Nanobody design against a nuclear transport factor 2 family protein

Target, from Actinomycetota and possibly one domain of a larger protein: MIEPTRPVPGWSAAAGRTGLAPPRAIARPDPLLDRLLIAESIARYGWAYDERRLDTMLEGFTEDALWEGSIMGVESIGPFRGRAALREFFGGIARRQTPQRRHAFTNIVVDELGPDTATAHAYILLWSSQDARTTPVTAGPYRFVFVRQDGRWLISELHAGFDAPLDWDRLGD

Starting nanobody: QVQLQESGGGLVQPGGSLRLSCAASGSIDSFFGLGWYRQPPGKQREWVATIYNETIYSYADSVKGRFAISRDNAKNTVYLQMNDLKPEDTAVYYCNAKGFGGSSWGQGTQVTVSS

Predicted complex (target, then binder):
């Protein structure tokens, strides 16, 4: 019988995958529009992913973007660099996935916002729907690095974290 | 349910090489990824490598530069080429197919690296 690795609480911070900036002081004018657009960029990644709009999803990334995943800090996915590698990876998922998935991002913190760069953290809550049932798949911390290009906030790095092995077994037949 | 069968394990001296094979009873193209895991004596199973297609793969730090994962879709087989083997590589090696409709595991093949 194969036993899955159990997570160690705090694993993502210990692995250097989450490092929230200190809470912001009440001070100078806040660039509210940029914060909203960054949150929208995170949401659009999930929407495009979930609707299998691969070209749309990749347009949200810089041409040389990095995507990587960590399962509990003990198993890696990637890293994958550049849109060509991301297209091959996410395309393979899209071609084989049978259930409808929903990437719900919550607990969003935009915590290092400069004029042309930003860092954001979020929780992923991933749901899967098949055969008239909707079930949770995983949860975990995501870290995004953004750059501003041509008036848009594009993902230059996405560091996906998962608190448990990805439930490939429960995503559908 | 696709069945997976590992082969190619054995006894080898430090610095030696082995090539593990994992034969599937059906198409491996239906799986999102194919991986190798190992369980050293008295330790928990640990991840070794995963291949998502012929050119996209990842490795655990402890095996980078020494191990190479590959696949042959026509033969429905996944390989793990293990070079420069060390005593700490001693383990039962398991093949794993990562499917959206279910994952499959092989029964394992023993690799022993001893002087």
């Amino acid at each position: 019988m194969i036993e899955p690795t159990r997570p160690v609480p705090g694993w993502s911070a210990a692995a250097g995958r989450t490092g929230l900036a200190p809470p912001r002081a009440i001070a100078r004018p806040d660039p509210l529009l940029d914060r909203l657009l960054i949150a929208e960029s995170i949401a659009r990644y999930g929407w495009a992913y979930d609707e299998r709009r691969l070209d749309t999803m990749l347009e949200g990334f810089t041409e040389d973007a990095l995507w990587e995943g960590s399962i509990m800090g003990v198993e890696s996915i990637g890293p994958f660099r550049g849109r060509a590698a991301l297209r091959e990876f996410f395309g393979g998922i899209a071609r084989r996935q049978t259930p409808q998935r929903r990437h719900a991002f919550t607990n969003i913190v935009v915590d290092e916002l400069g004029p042309d760069t930003a860092t954001a953290h979020a929780y992923i809550l991933l749901w899967s729907s098949q055969d008239a049932r909707t079930t949770p798949v995983t949860a975990g911390p995501y870290r995004f690095v953004f750059v501003r290009q041509d008036g848009r906030w594009l993902i230059s790095e996405l560091h996906a974290g998962f608190d448990a092995p990805l439930d490939w077994d429960r995503l559908g037949d | 349910q696709v069945q997976l069968q590992e082969s190619g394990g054995g006894l080898v001296q430090p610095g030696g090489s082995l090539r593990l094979s994992c034969a599937a009873s059906g198409s491996i193209d239906s799986f999102f990824g194919l991986g190798w895991y190992r369980q050293p004596p008295g330790k928990q199973r640990e991840w070794v490598a995963t291949i998502y297609n012929e050119t996209i793969y990842s490795y655990a730090d402890s095996v980078k530069g020494r191990f190479a994962i590959s696949r042959d879709n026509a033969k429905n087989t996944v390989y793990l080429q293990m070079n420069d083997l060390k005593p700490e590589d001693t383990a039962v090696y398991y093949c794993n197919a990562k499917g959206f409709g279910g994952s499959s595991w092989g029964q394992g093949t023993q690799v022993t690296v001893s002087s």

The site combines a target strand (E75 to I77), the following loop (G78, F80), a helix (A85 to R96) and a segment around W168. The nanobody's CDR2 lies against I77, F80, E88 and F89, CDR1 meets R96, and CDR3 reaches I93, W168 and D169. Binder K98 and framework Y37 hold target E75. Numbering is sequential along each chain, not by an antibody scheme.

All structures and outcomes here are predicted, and no binding has been measured. Each trial mutates the binder and is compared with the reference, the best design so far.

Trial 1, G99S in CDR3, gives a predicted gain and becomes the reference. Glycine only grazes target W168, and serine adds just a brush with D167. Serine may stiffen the loop, though new framework contacts with target I2 and E3 could also contribute.

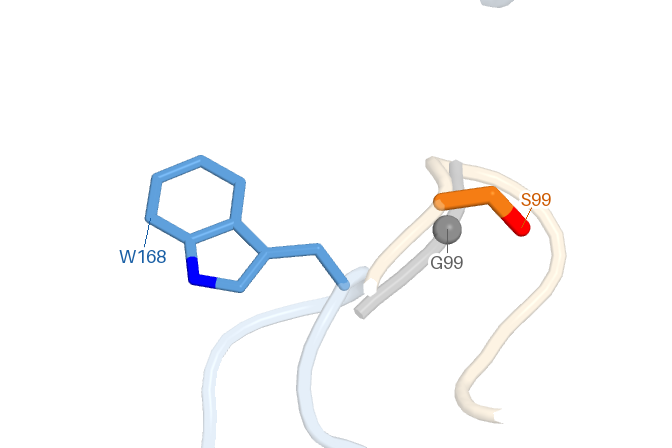
G99S beside target W168, with the old side chain gray, the new one orange and the target blue. Dashes in these pictures mark polar contacts in a single prediction; some don't hold up in repeat predictions, and the text doesn't count them.

Trial 2, T55H/I56L in CDR2, scores above the reference and is carried forward. T55 has no steady partner, whereas histidine hydrogen bonds to target E88. Leucine covers the same F80, A85, E88 and F89 patch as isoleucine. The new bond is a plausible cause, but the mutations are not separated here.

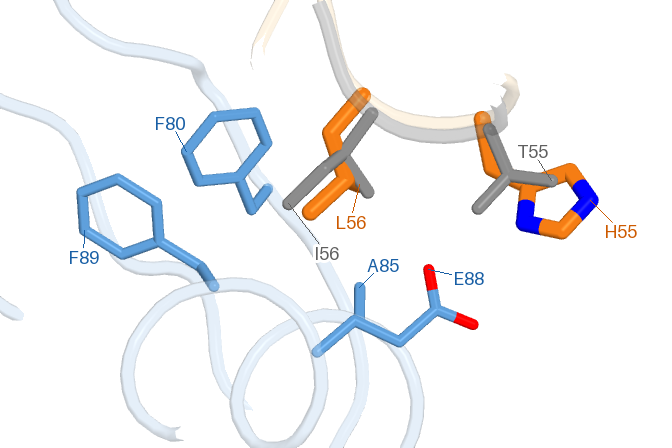
T55H and I56L with target F80, A85, E88 and F89.

Trial 3, D29E/F32S/Y52L/N53E, brings a large predicted loss, with no reliable binding pose. In the reference, D29 forms a salt bridge with target R96, F32 rests on W168, Y52 covers I77, F80 and F89, and N53 hydrogen bonds to E88. Removing aromatic rings and placing an acid beside E88 could both hurt.

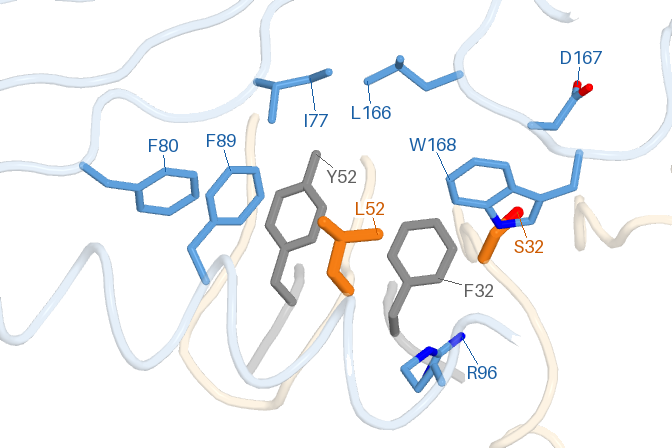
Y52L and F32S with target I77, F80, F89, R96 and W168.

In trial 4, F32V in CDR1 leaves the score about level and is not kept. Valine retains the ring's contact with target W168 and also lies against R96, so a small nonpolar side chain seems sufficient.

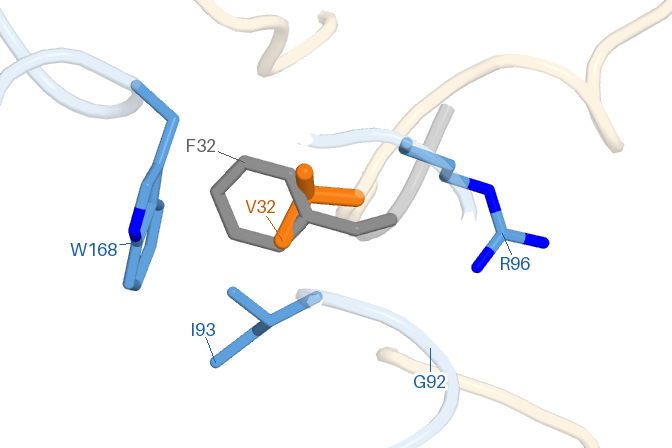
F32V with target I93, R96 and W168.

Trial 5, Y57T in CDR2, also makes little predicted difference. Tyrosine skims target F80, and threonine skims G78 and F80, as expected of a peripheral position. Binder N53 shifts its hydrogen bonding to the target's E88 backbone and R96 without evident benefit.

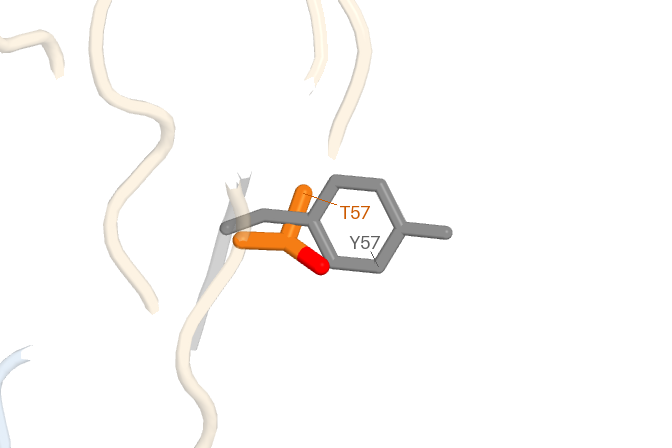
Y57T, with no target residue close enough to be drawn.

Trial 6, F32Y/Y52W, roughly ties with the reference, which stays. Y32 gives up the packing on target W168 for light contact with R96, L166 and D167. W52 covers I77, F80 and F89 as tyrosine does, suggesting that this hydrophobic patch accepts a larger ring.

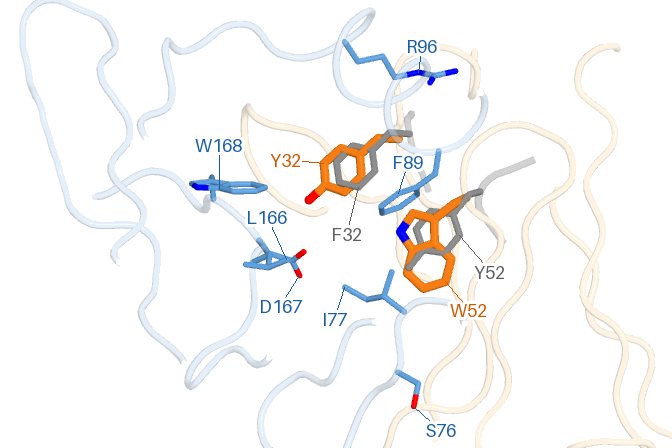
Y52W and F32Y with target I77, F89, R96 and W168.

Trial 7, F32V/Y52F/N53G/G101S, yields a predicted gain, and all four mutations enter the reference. V32 again meets target R96 and W168. F52 keeps I77 and F89 while exchanging F80 for W168. G53 loses asparagine's hydrogen bond to E88, but binder E54 and H55 now make backbone hydrogen bonds with that residue, replacing the earlier H55 bond. S101 just reaches target G172, where glycine has no steady contact. Glycine at 53 may let CDR2 settle differently. F32V is neutral alone, and no single mutation can be credited.

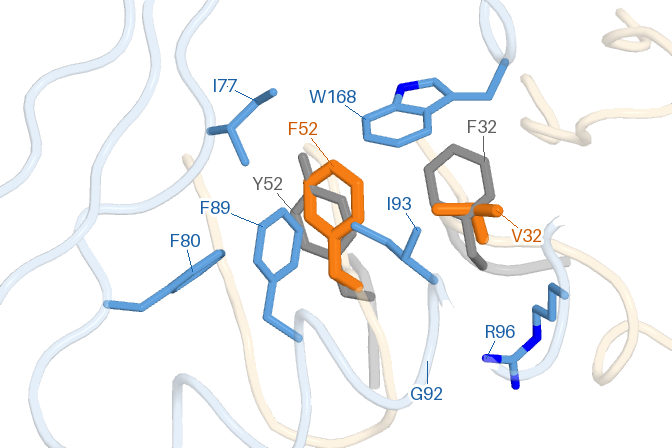
Y52F and F32V with target I77, F89, R96 and W168.

Trial 8, T50S/F52K/F100L/S103Y, scores far below the reference and has no dependable pose. T50 only grazes target E75, but F52 covers hydrophobic surface, F100 fits among I93, R96 and W168, and S103 hydrogen bonds to the backbone of D169 and R170. A charge at 52, a lost ring at 100 and crowding at 103 are all possible causes.

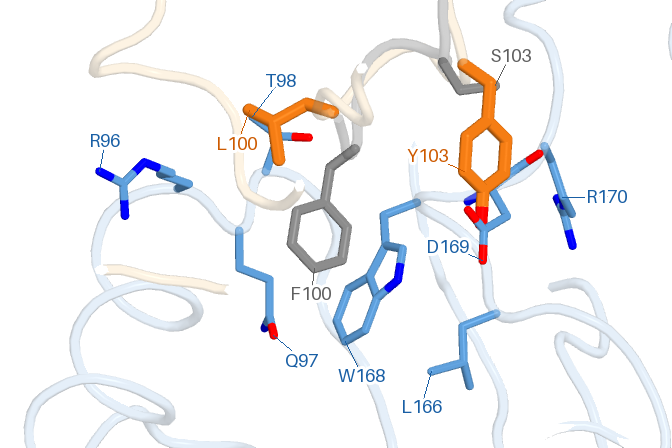
F100L and S103Y laid onto the reference pose, with target R96, W168, D169 and R170.

Trial 9, E54L/S103A, produces no appreciable predicted change and is set aside. L54 keeps the backbone hydrogen bond to target E88. A103 loses serine's side-chain bonding but still lies against D169 and pairs with the R170 backbone, while binder N96 and K98 gain contacts with D169. The hydroxyl appears dispensable.

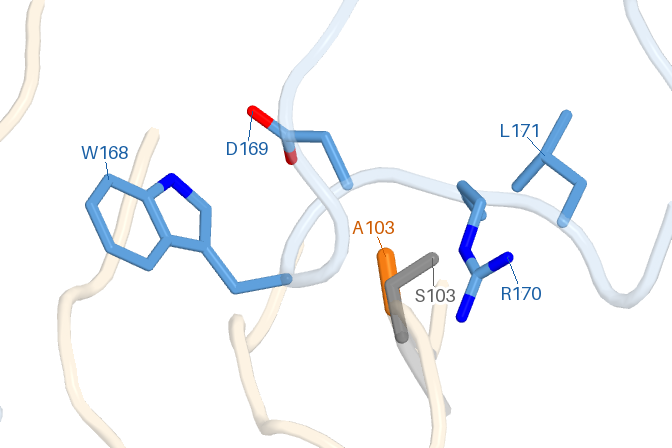
S103A with target W168, D169, R170 and L171.

In trial 10, S58D in CDR2 causes a large predicted loss. Serine hydrogen bonds to the backbone of target G78, whereas aspartate merely rests against that residue. The pose shifts, and binder S103 loses its packing on D169 and backbone pairing with R170. Aspartate normally cannot donate a hydrogen bond, and its charge may be poorly accommodated here.

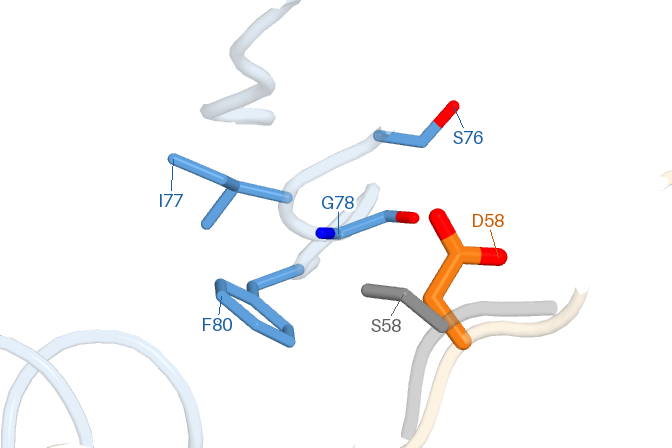
S58D with target S76, I77, G78 and F80.

Trial 11, S30V in CDR1, scores about the same as the reference. Both side chains only brush target R96, so the added nonpolar surface probably has little to bury.

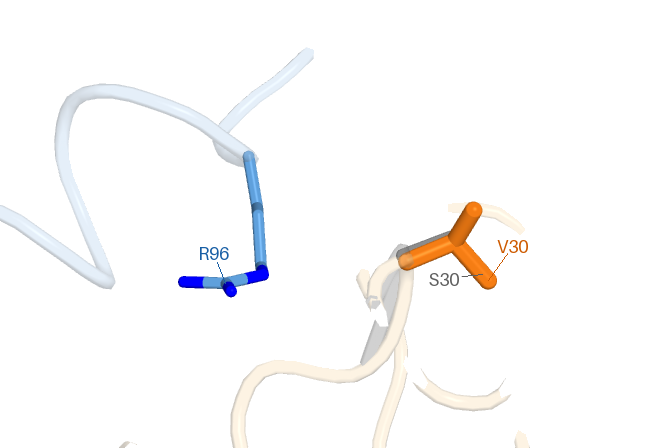
S30V beside target R96.

Trial 12, S99A, is likewise neutral in the prediction. In the current reference S99 forms a backbone-to-backbone hydrogen bond with target W168, and alanine preserves it. The earlier gain over glycine may therefore owe more to loop shape than to the hydroxyl.

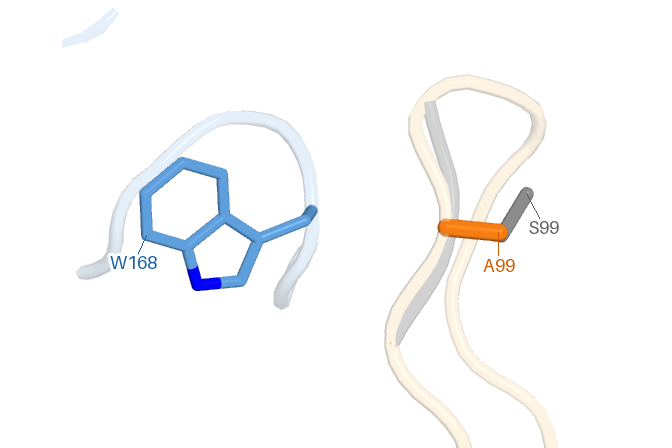
S99A beside target W168.

For trial 13, L56I/S103A, the score barely moves and the reference stands. Isoleucine covers target F80, A85, E88 and F89 just as leucine does, and A103 again keeps the backbone pairing with R170. Binder H55 regains a hydrogen bond to E88, and V32 moves from R96 to I93. Either branched side chain seems to suit position 56.

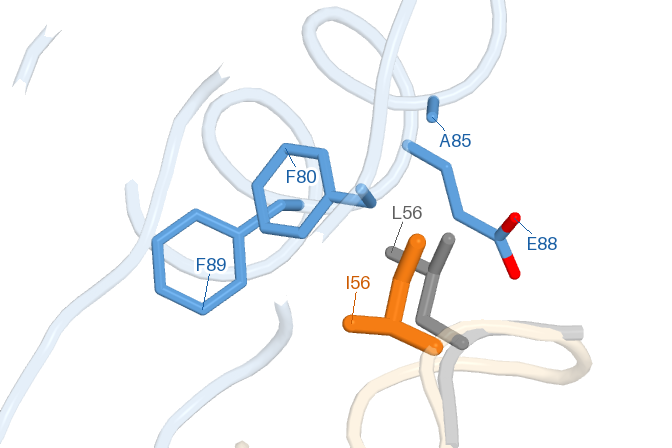
L56I with target F80, A85, E88 and F89.

Trial 14, F100K in CDR3, falls far below the reference. Phenylalanine nestles among target I93, R96, Q97, P99, R101, D167 and W168, while lysine makes only glancing contact with R96, T98 and D173. Binder S103 also loses its hydrogen bonds to R170. The loss probably reflects the vacated pocket, perhaps worsened by a positive charge near the arginines.

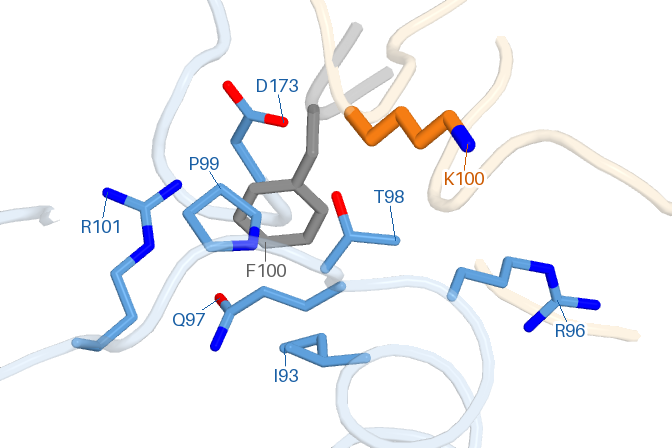
F100K with target I93, R96, Q97, T98, R101 and D173.

Trial 15, D29L/L56R, gives a large predicted loss and no trustworthy pose. In the reference, D29 makes a backbone hydrogen bond with target R96, and L56 lies across F80, A85, E88 and F89. Leucine removes a negative charge near R96, and arginine brings a long charged group to a mostly nonpolar patch. Either could be responsible.

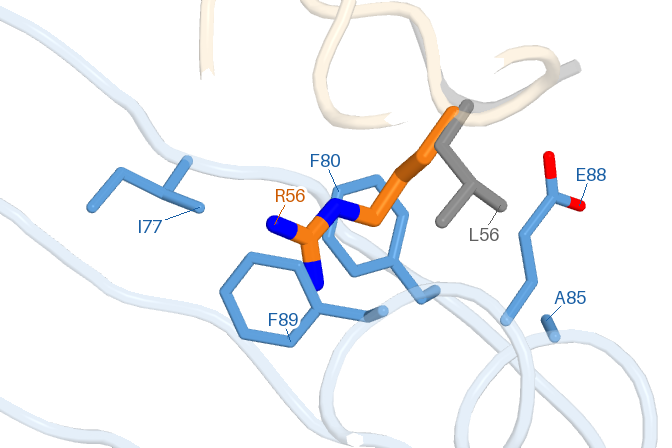
L56R laid onto the reference pose, with target F80, A85, E88 and F89.

Trial 16, S30E/Y57T/S99A/S103T, comes out about even and is not adopted. Like the residues they replace, E30 only grazes target R96 and T57 only grazes F80. A99 keeps the backbone bond to W168. T103 hydrogen bonds to the R170 backbone but loses serine's D169 contacts and main-chain pairing. New packing of binder F52 on F80 and K98 on D169 may compensate.

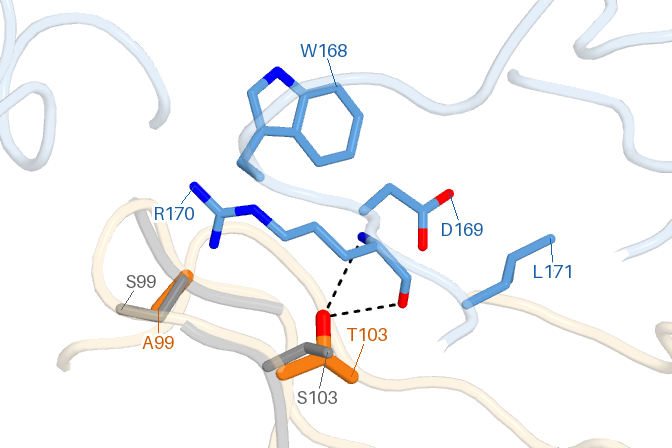
S103T and S99A with target W168, D169, R170 and L171.

Trial 17, S101Q in CDR3, shows neither a clear predicted gain nor a loss. Glutamine trades serine's slight contact with target G172 for a hydrogen bond to T98. A bond at the rim may do little more than replace one to water.

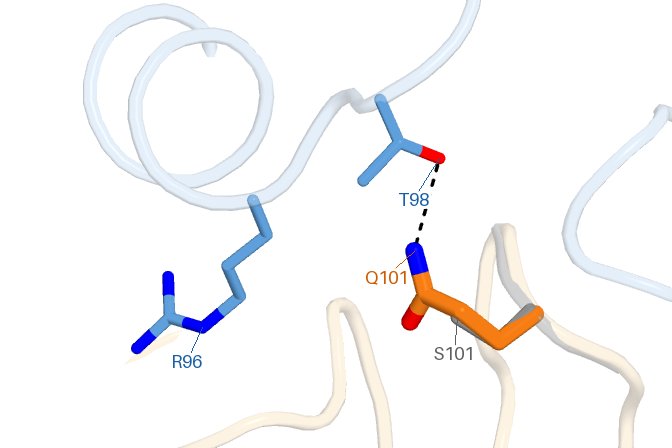
S101Q with target R96 and T98.

The best design is the one from trial 7, carrying F32V/Y52F/N53G/T55H/I56L/G99S/G101S. It scores far above the start and has a confidently predicted interface.

Final nanobody: QVQLQESGGGLVQPGGSLRLSCAASGSIDSFVGLGWYRQPPGKQREWVATIFGEHLYSYADSVKGRFAISRDNAKNTVYLQMNDLKPEDTAVYYCNAKSFSGSSWGQGTQVTVSS

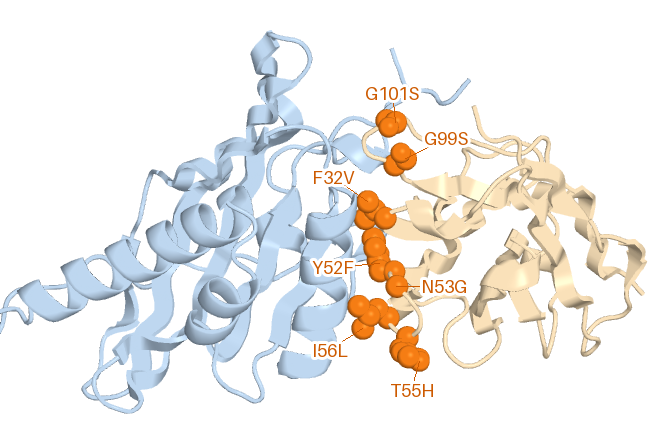
The final complex, with the target pale blue, the binder pale orange and the side chains that differ from the start as orange spheres.

The predictions favor a hydrophobic center with precise hydrogen bonds around it. The clearest preferences, each supported by a single mutation, are phenylalanine over lysine at binder position 100, against target I93, R96 and W168, and serine over aspartate at 58, beside G78. They also favor an aromatic ring at 52 over target I77 and F89, and leucine or isoleucine at 56 over F80 and A85. Backbone bonds tie binder 29 and 31 to target R96, 54 and 55 to E88, 99 to W168, and 103 to R170. Serine or alanine suits 99, and serine, alanine or threonine suits 103. Binder Y37, W47 and K98 hold target E75, though they are never varied.

Binder positions 30, 54, 57 and 101 tolerate the substitutions tried, and 32 accepts valine or an aromatic ring. The predictions argue against lysine at 100 and aspartate at 58. Charge at 52 or 56, bulk at 103 and replacement of D29 also deserve caution, although those changes appear only in combinations.